The target is a eukaryotic peptidylprolyl isomerase.

Target sequence: MQTTGSGIQYQVTKQGDGGAKPPKGTKVKAHYTGWLKGFNDGPAFDSSRTKGRFFEFQAGVGQVIPGWDEMICDMTKGEARNIILPPNMAYGSRGAGGVIPPNATLYFEMELVDF

Starting nanobody binder, numbered sequentially along the chain: QVQLVESGGGLVQPGGSLRLSCAASGSISNIYGMGWYRQAPGKQRELVAHIFFNGYTLYADSVKGRFTISRDNAKNTVYLQMNSLKPEDTAVYYCNERRPRRDSDFVPIALYGSSWGQGTQVTVSS

Predicted structure:
């Protein structure tokens, strides 16, 4: 895995087309699965794949947590990554609504399907 | 819910500076981030700058290096220092907060902007 200056660890699991990365404000279509313990370790806390629909958002404009914006803006169409978000790039000491506990490291598989 | 009150707009010459403030009150305990959008006549509202609880910042490319967003956590207030203003910066500037959705559509990675301020006019003209 590579580690970014912000402390995100990631590994490219599927190469994208090597073309343009999404400009800020571009609507993207993504798939993801998220875990608390590790990749494929225990039940996912959320997944777009089990919902059967893409997760759509505007890249790089704060519609997602910062670690997601950093990753998605660095990907090309069709690229997939495993990413590890430290708590400060996720929900920190506060957590989120009983789904994400305080000080949780988040594990995602994510895919930039289209933009 | 959350009330957002902007201040600090006005008329300024090109090259001048302004400092905008946005104070949040009400149900503020789960605000993930706060920031500024702007809307010029006949144009869509666009992100200017955003700051998250952890200090991470986002800027529109058009303002990067000229504008600085900062946050006073004790006052739940964000500031936008706007330097080297250009006529193209003329717009109504709106404060916005983002937070995770807390209803049945909870998406842990998504941050929803549910509250907007009234807007403050910034006019840059010679």
């Amino acid at each position: 895995m590579q580690t970014t200056g912000s402390g995100i660890q990631y590994q490219v699991t599927k190469q994208g087309d090597g073309g343009a990365k999404p400009p800020k404000g571009t609507k993207v279509k993504a798939h993801y699965t998220g875990w608390l313990k590790g990749f494929n370790d225990g039940p996912a806390f959320d997944s777009s794949r089990t919902k059967g629909r893409f997760f759509e958002f505007q890249a790089g404009v704060g519609q997602v947590i910062p670690g997601w914006d950093e990753m998605i803006c660095d990907m090309t169409k069709g690229e997939a990554r495993n990413i590890i978000l430290p708590p400060n790039m996720a929900y920190g000491s506060r957590g989120a609504g009983g789904v994400i506990p305080p000080n949780a490291t988040l594990y995602f598989e994510m895919e930039l399907v289209d933009f | 819910q959350v009330q957002l009150v902007e201040s600090g707009g006005g008329l300024v010459q090109p090259g001048g500076s302004l400092r905008l403030s946005c104070a949040a009150s009400g149900s503020i305990s789960n605000i993930y981030g706060m920031g500024w959008y702007r809307q010029a006549p006949g144009k869509q509202r666009e992100l200017v700058a955003h700051i998250f609880f952890n200090g991470y910042t986002l800027y529109a490319d058009s303002v990067k290096g000229r504008f600085t967003i900062s946050r006073d956590n004790a006052k739940n207030t964000v500031y936008l220092q706007m330097n080297s203003l250009k006529p193209e910066d003329t717009a109504v500037y709106y404060c916005n907060e983002r937070r995770p959705r807390r209803d049945s559509d909870f998406v842990p990675i998504a941050l929803y902007g549910s509250s907007w301020g009234q807007g403050t006019q910034v006019t840059v003209s010679s």

All structures and effects on binding here are computed estimates, and none has been measured.

## Design 1

What does Ala110Tyr do in the binder's CDR3 loop?

Prediction: It is neutral, and the starting design remains the parent. Alanine rests against target Phe55; tyrosine keeps that contact and also reaches target Gln63. There seems to be room for a ring, but little to gain from it.

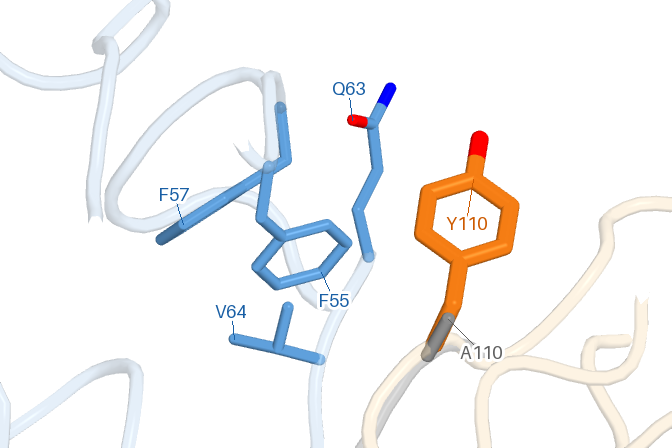
Ala110Tyr near target Phe55 and Gln63, with the old side chain gray, the new one orange and target residues blue. The close-ups each come from a single predicted structure, whose polar contacts are dashed; the text goes by what most predictions agree on, which may be fewer bonds.

## Design 2

How does Leu111Arg, in CDR3, fare?

Prediction: It is strongly deleterious. Leucine lies against target Val64 and Ile65, and its backbone hydrogen-bonds to that of target Gln63. With arginine, no reliable binding pose emerges, perhaps because a charge suits this hydrophobic patch poorly.

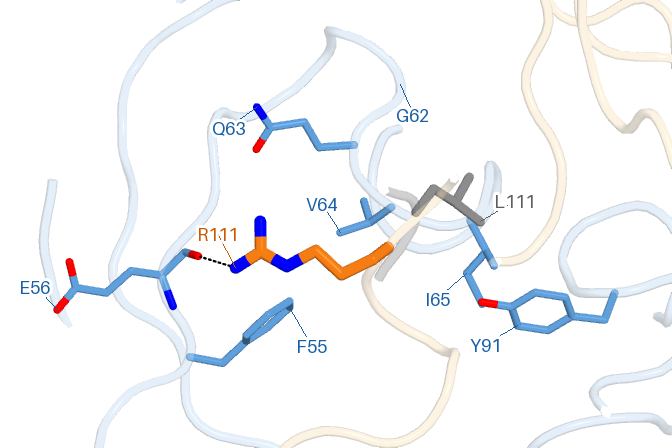
Leu111Arg near target Gln63, Val64 and Ile65.

## Design 3

What about Leu111Tyr?

Prediction: This design is far inferior by the score. Tyrosine retains leucine's contacts and adds packing against target Gln63 and Tyr91, but binder Pro100 loses target Tyr91 and binder Phe106 loses target Val99. The bulky ring may unsettle the rest of the loop.

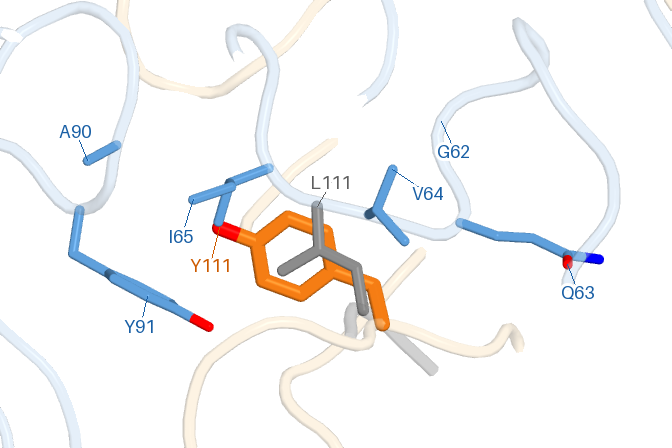
Leu111Tyr near target Val64, Ile65 and Tyr91.

## Design 4

What follows from Leu111Ala?

Prediction: Binding is expected to be much weaker. Alanine touches target Phe55 but gives up target Val64, Ile65 and the backbone bond to Gln63. Binder Ile109 also loses its backbone bond to target Ile65, suggesting that leucine's size and shape help hold this stretch in place.

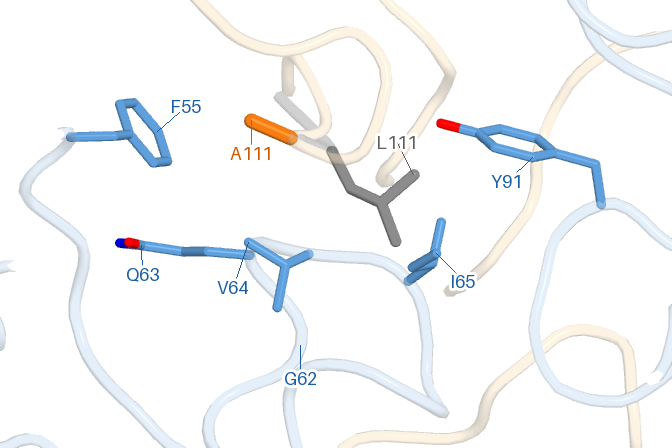
Leu111Ala near target Phe55, Val64 and Ile65.

## Design 5

How does Ser29Lys + Ile31Val + Tyr59Ser + Pro100Ser compare with the parent?

Prediction: The combination is neutral and is not kept. In CDR1, Val31 preserves the backbone bond to target Arg94, while Lys29 drops a marginal contact with it. Ser100 in CDR3 still meets target Tyr91, and Ser59 in CDR2 loses the backbone bond to target Lys24. That bond appears dispensable in this setting.

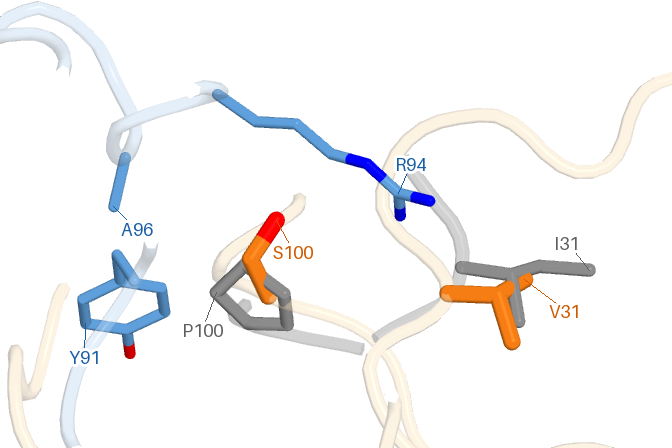
Pro100Ser and Ile31Val near target Tyr91, Arg94 and Ala96.

## Design 6

What is the effect of Tyr56Lys in CDR2?

Prediction: It is deleterious. Tyrosine touches target Pro66 and Met89, whereas lysine keeps only Met89, and some CDR3 contacts shift. Designs 1 and 5 lose the same Pro66 contact without penalty, so that loss alone does not explain the result.

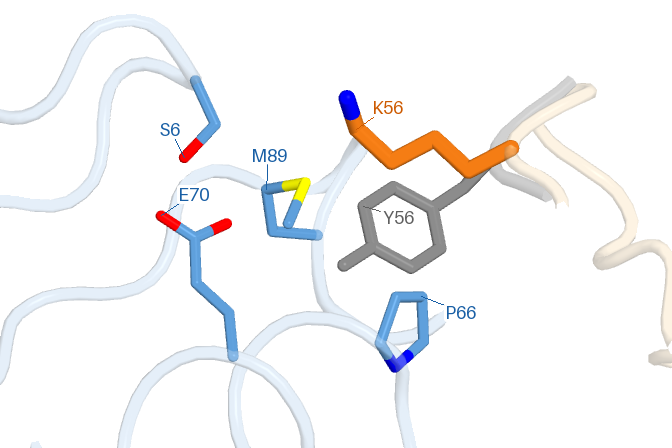
Tyr56Lys near target Pro66, Glu70 and Met89.

## Design 7

What happens with Tyr32Val in the binder's CDR1?

Prediction: The design is expected to bind more weakly. The tyrosine ring contacts target Ile65, Pro66, Ala90 and Tyr91, with a hydrogen bond to the Ala90 backbone. Valine only grazes target Tyr91 and is probably too short to cover this surface.

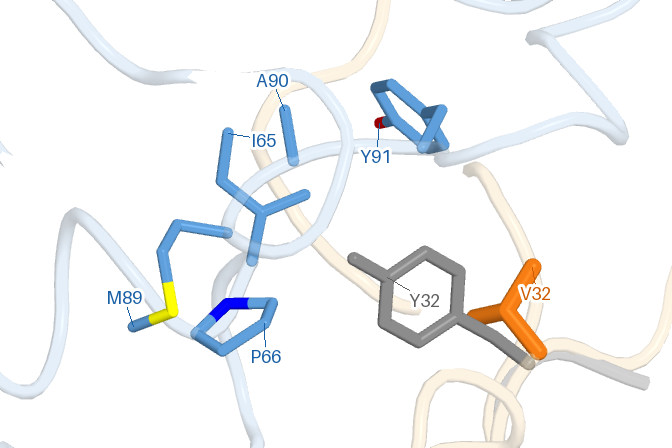
Binder Tyr32Val near target Ile65, Pro66, Ala90 and Tyr91.

## Design 8

How does Phe52Leu + Phe106Met + Val107Leu + Ala110Leu fare?

Prediction: It is far inferior by the score. In the parent, Phe52 of CDR2 covers target Gly62 and Pro66; in CDR3, Phe106 meets target Val99, and Val107 and Ala110 meet target Phe55. The replacements are all hydrophobic, yet no dependable pose is found, and no single substitution can be blamed.

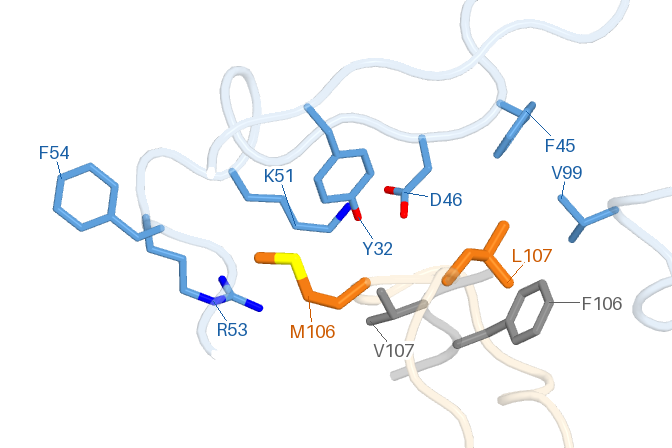
Val107Leu and Phe106Met near target Phe45, Asp46 and Val99.

## Design 9

What comes of Ser29Asp + Phe53Gln + Asn54Trp + Phe106Glu?

Prediction: Together they are deleterious. Asp29 gains a backbone bond to target Arg94, and Trp54 in CDR2 keeps the bond to target Asn88 while spreading over target Pro66 and Ala90 to Gly92. However, Gln53 trades target Tyr91 and Gly92 for Arg94, and Glu106 leaves target Val99. Losing the phenylalanines may outweigh the gains.

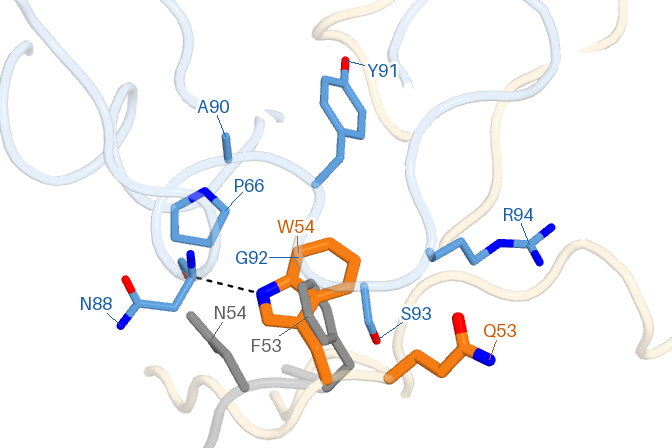
Asn54Trp and Phe53Gln near target Asn88, Tyr91 and Arg94.

## Design 10

What does Ser104Pro do in CDR3?

Prediction: It is beneficial, and this design becomes the parent. Neither serine nor proline makes a lasting contact with the target, so the contacts do not account for the gain. Proline restricts backbone motion and might steady the loop in its bound shape.

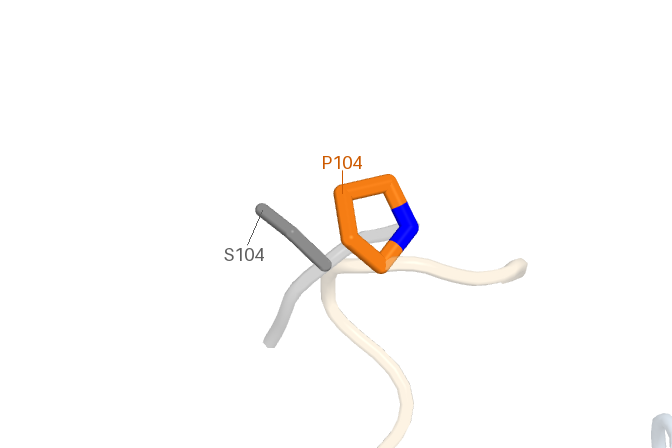
Ser104Pro, with no target residue close enough to be drawn.

## Design 11

How does Tyr32Phe + Tyr56Arg + Arg99Glu + Pro108Asp compare with the parent?

Prediction: It is superior by the score and becomes the new parent. Arg56 keeps target Met89 and exchanges contact with target Pro66 for a salt bridge to target Glu70. Binder Tyr32 lies against target Tyr91 and Arg94 in the Ser104Pro model; phenylalanine does too, without the hydrogen bond to target Gly95.

In CDR3, position 99 has no stable contact before or after, and Asp108 keeps the backbone bond to target Tyr91 but leaves target Phe45 and Asp46. Binder Pro104 gains a backbone bond to target Gly98. The salt bridge plausibly helps, though no substitution is isolated.

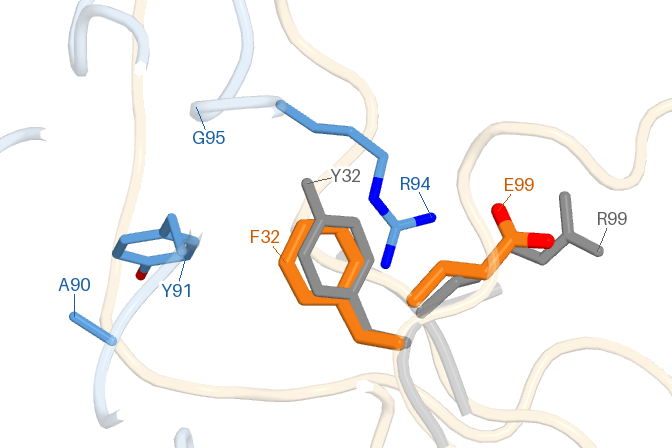
Binder Tyr32Phe and Arg99Glu near target Tyr91, Arg94 and Gly95.

## Design 12

What is the effect of Phe52Leu + Leu58Phe + Pro100Ile + Ile109Leu?

Prediction: The design is expected to bind far more weakly. Leu52 preserves the old contacts, while Phe58 in CDR2 and Ile100 extend theirs. In CDR3, Ile109 sits in a hydrophobic pocket formed by target Tyr32, Phe55, Val64, Ile65, Trp68 and Phe108. Leucine shifts toward target Phe45 and Tyr91 and loses the backbone bond to target Ile65, so its different branching is a possible cause.

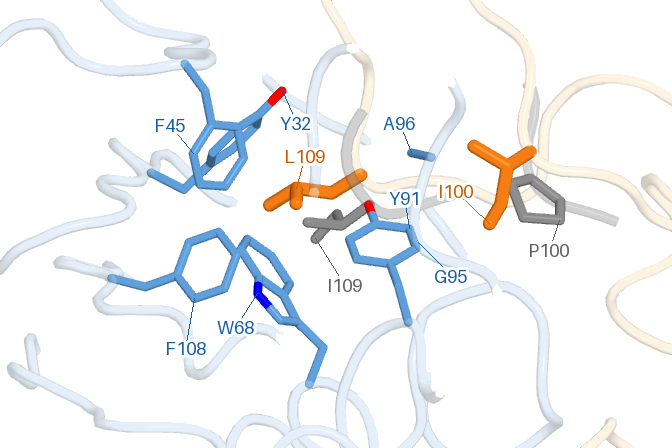
Ile109Leu and Pro100Ile near target Phe45, Trp68, Tyr91 and Phe108.

## Design 13

What follows from Asn30Asp + Ile31Met + Phe106Trp + Leu111Ile?

Prediction: The set is strongly deleterious. The backbone bond to target Arg94 passes from position 31 to Asp30, Trp106 adds target Asp46 and Arg53 to its Lys51 contact, and Ile111 retains leucine's contacts. Binder Asp108 comes near the like charge of target Asp46, and binder Pro104 loses target Gly98. Either may matter, as may the altered shape at 111.

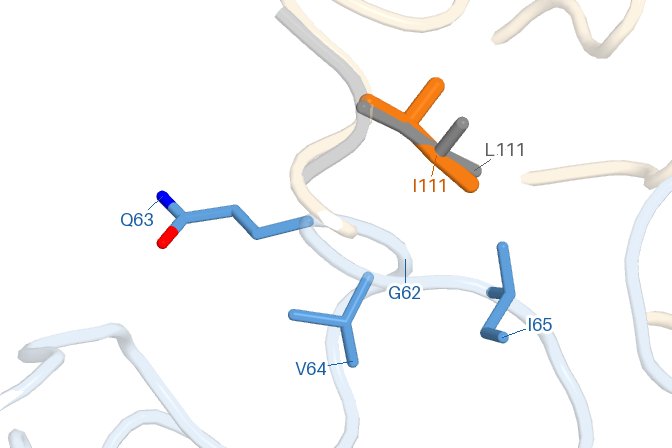
Leu111Ile near target Gln63, Val64 and Ile65.

## Design 14

How does Pro100Arg fare?

Prediction: It is inferior by the score. Proline leans on target Tyr91, while arginine touches target Ala96 instead. Serine keeps the Tyr91 contact in the neutral design 5, so that contact may matter more than proline itself.

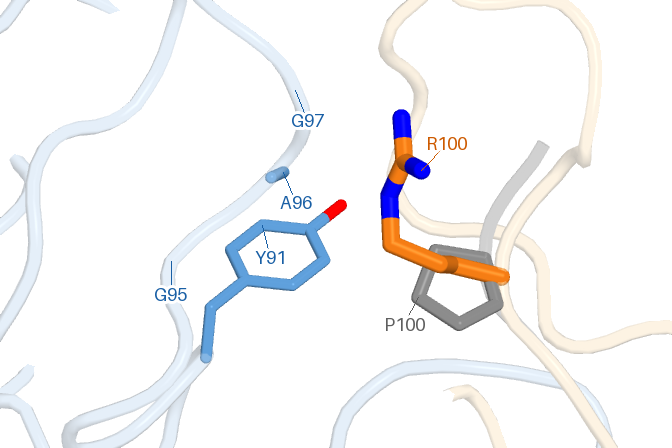
Pro100Arg near target Tyr91 and Ala96.

## Design 15

What happens with Phe53Leu + Tyr59Phe + Asp103Glu + Ile109Val?

Prediction: Much weaker binding is expected. Phe53 spans target Pro66, Asn88 and Ala90 to Gly92, whereas leucine reaches only target Arg94. Val109 stays in the pocket but loses target Tyr32 and Val64. Phe59 keeps the bond to target Lys24, and Glu103 in CDR3 drops a faint contact with target Gly97. Reduced packing at 53 and 109 is a likely explanation.

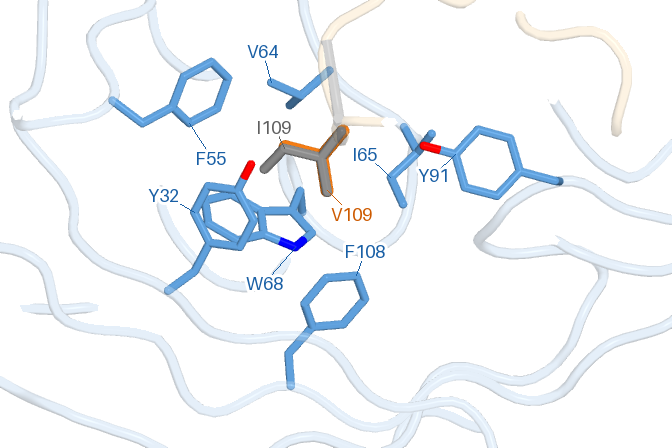
Ile109Val near target Tyr32, Val64, Ile65 and Trp68.

## Design 16

What comes of Phe32His + Leu58Glu + Tyr59Phe + Arg98Tyr?

Prediction: The combination is strongly deleterious. His32 still meets target Tyr91 and Arg94, and Tyr98 in CDR3 still meets target Gln63, but Phe59 loses the bond to target Lys24. Glu58 leaves target Val61 and forms a salt bridge with target Lys24, close to the negative target Asp69. Repulsion and lost hydrophobic contact may outweigh that bridge.

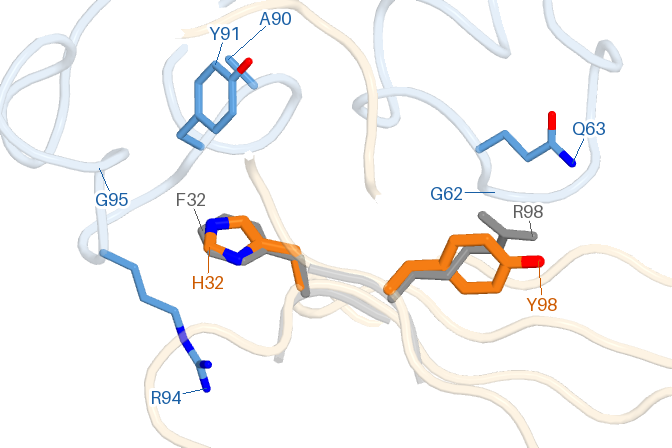
Phe32His and Arg98Tyr near target Gln63, Tyr91 and Arg94.

## Design 17

How does Phe32Gln + Phe53Trp + Tyr59Thr + Pro104Gln compare with the parent?

Prediction: It is far inferior by the score. Gln32 hydrogen-bonds to the backbone of target Tyr91 and Gly95 but leaves target Arg94. Trp53 loses phenylalanine's broad contact and just brushes target Ser93. Thr59 and Gln104 lose the backbone bonds to target Lys24 and Gly98, respectively. The new hydrogen bonds apparently cannot offset these losses.

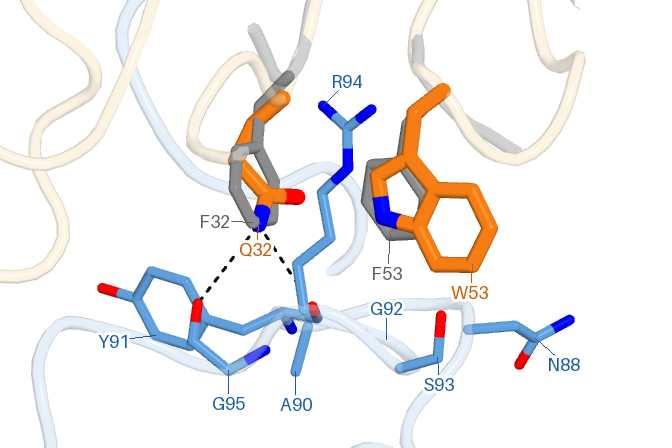
Phe53Trp and Phe32Gln near target Tyr91, Ser93 and Gly95.

## What the predictions favor

Design 11 is the best overall and is predicted to bind far more tightly than the start. It carries Tyr32Phe + Tyr56Arg + Arg99Glu + Ser104Pro + Pro108Asp.

Final sequence: QVQLVESGGGLVQPGGSLRLSCAASGSISNIFGMGWYRQAPGKQRELVAHIFFNGRTLYADSVKGRFTISRDNAKNTVYLQMNSLKPEDTAVYYCNEREPRRDPDFVDIALYGSSWGQGTQVTVSS

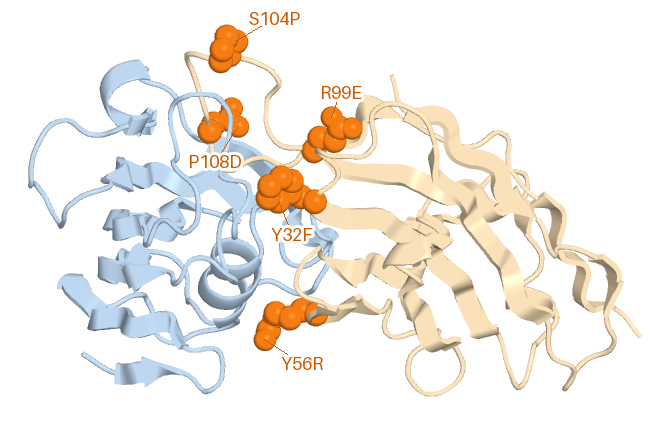
The whole final complex, with the target pale blue, the binder pale orange and side chains that differ from the start as orange spheres.

The predictions favor an interface anchored by CDR3, with binder Ile109 in the pocket around target Trp68 and binder Leu111 against target Val64 and Ile65, both held by backbone hydrogen bonds. Arginine, tyrosine and alanine each fare much worse at 111. Close aliphatic relatives at either position also do poorly, though only tested alongside other substitutions.

Around target Pro66 and Tyr91, the models favor phenylalanine at binder positions 52 and 53, a tyrosine or phenylalanine ring at 32, and a compact residue at 100. They also favor proline at 104 and, as part of a combination, arginine at 56 facing target Glu70. Binder Leu58 suits the hydrophobic target Val61.

The predictions argue against valine at binder position 32, lysine at 56 and arginine at 100, and against trading well-fitted hydrophobic side chains for extra bulk or polar contacts.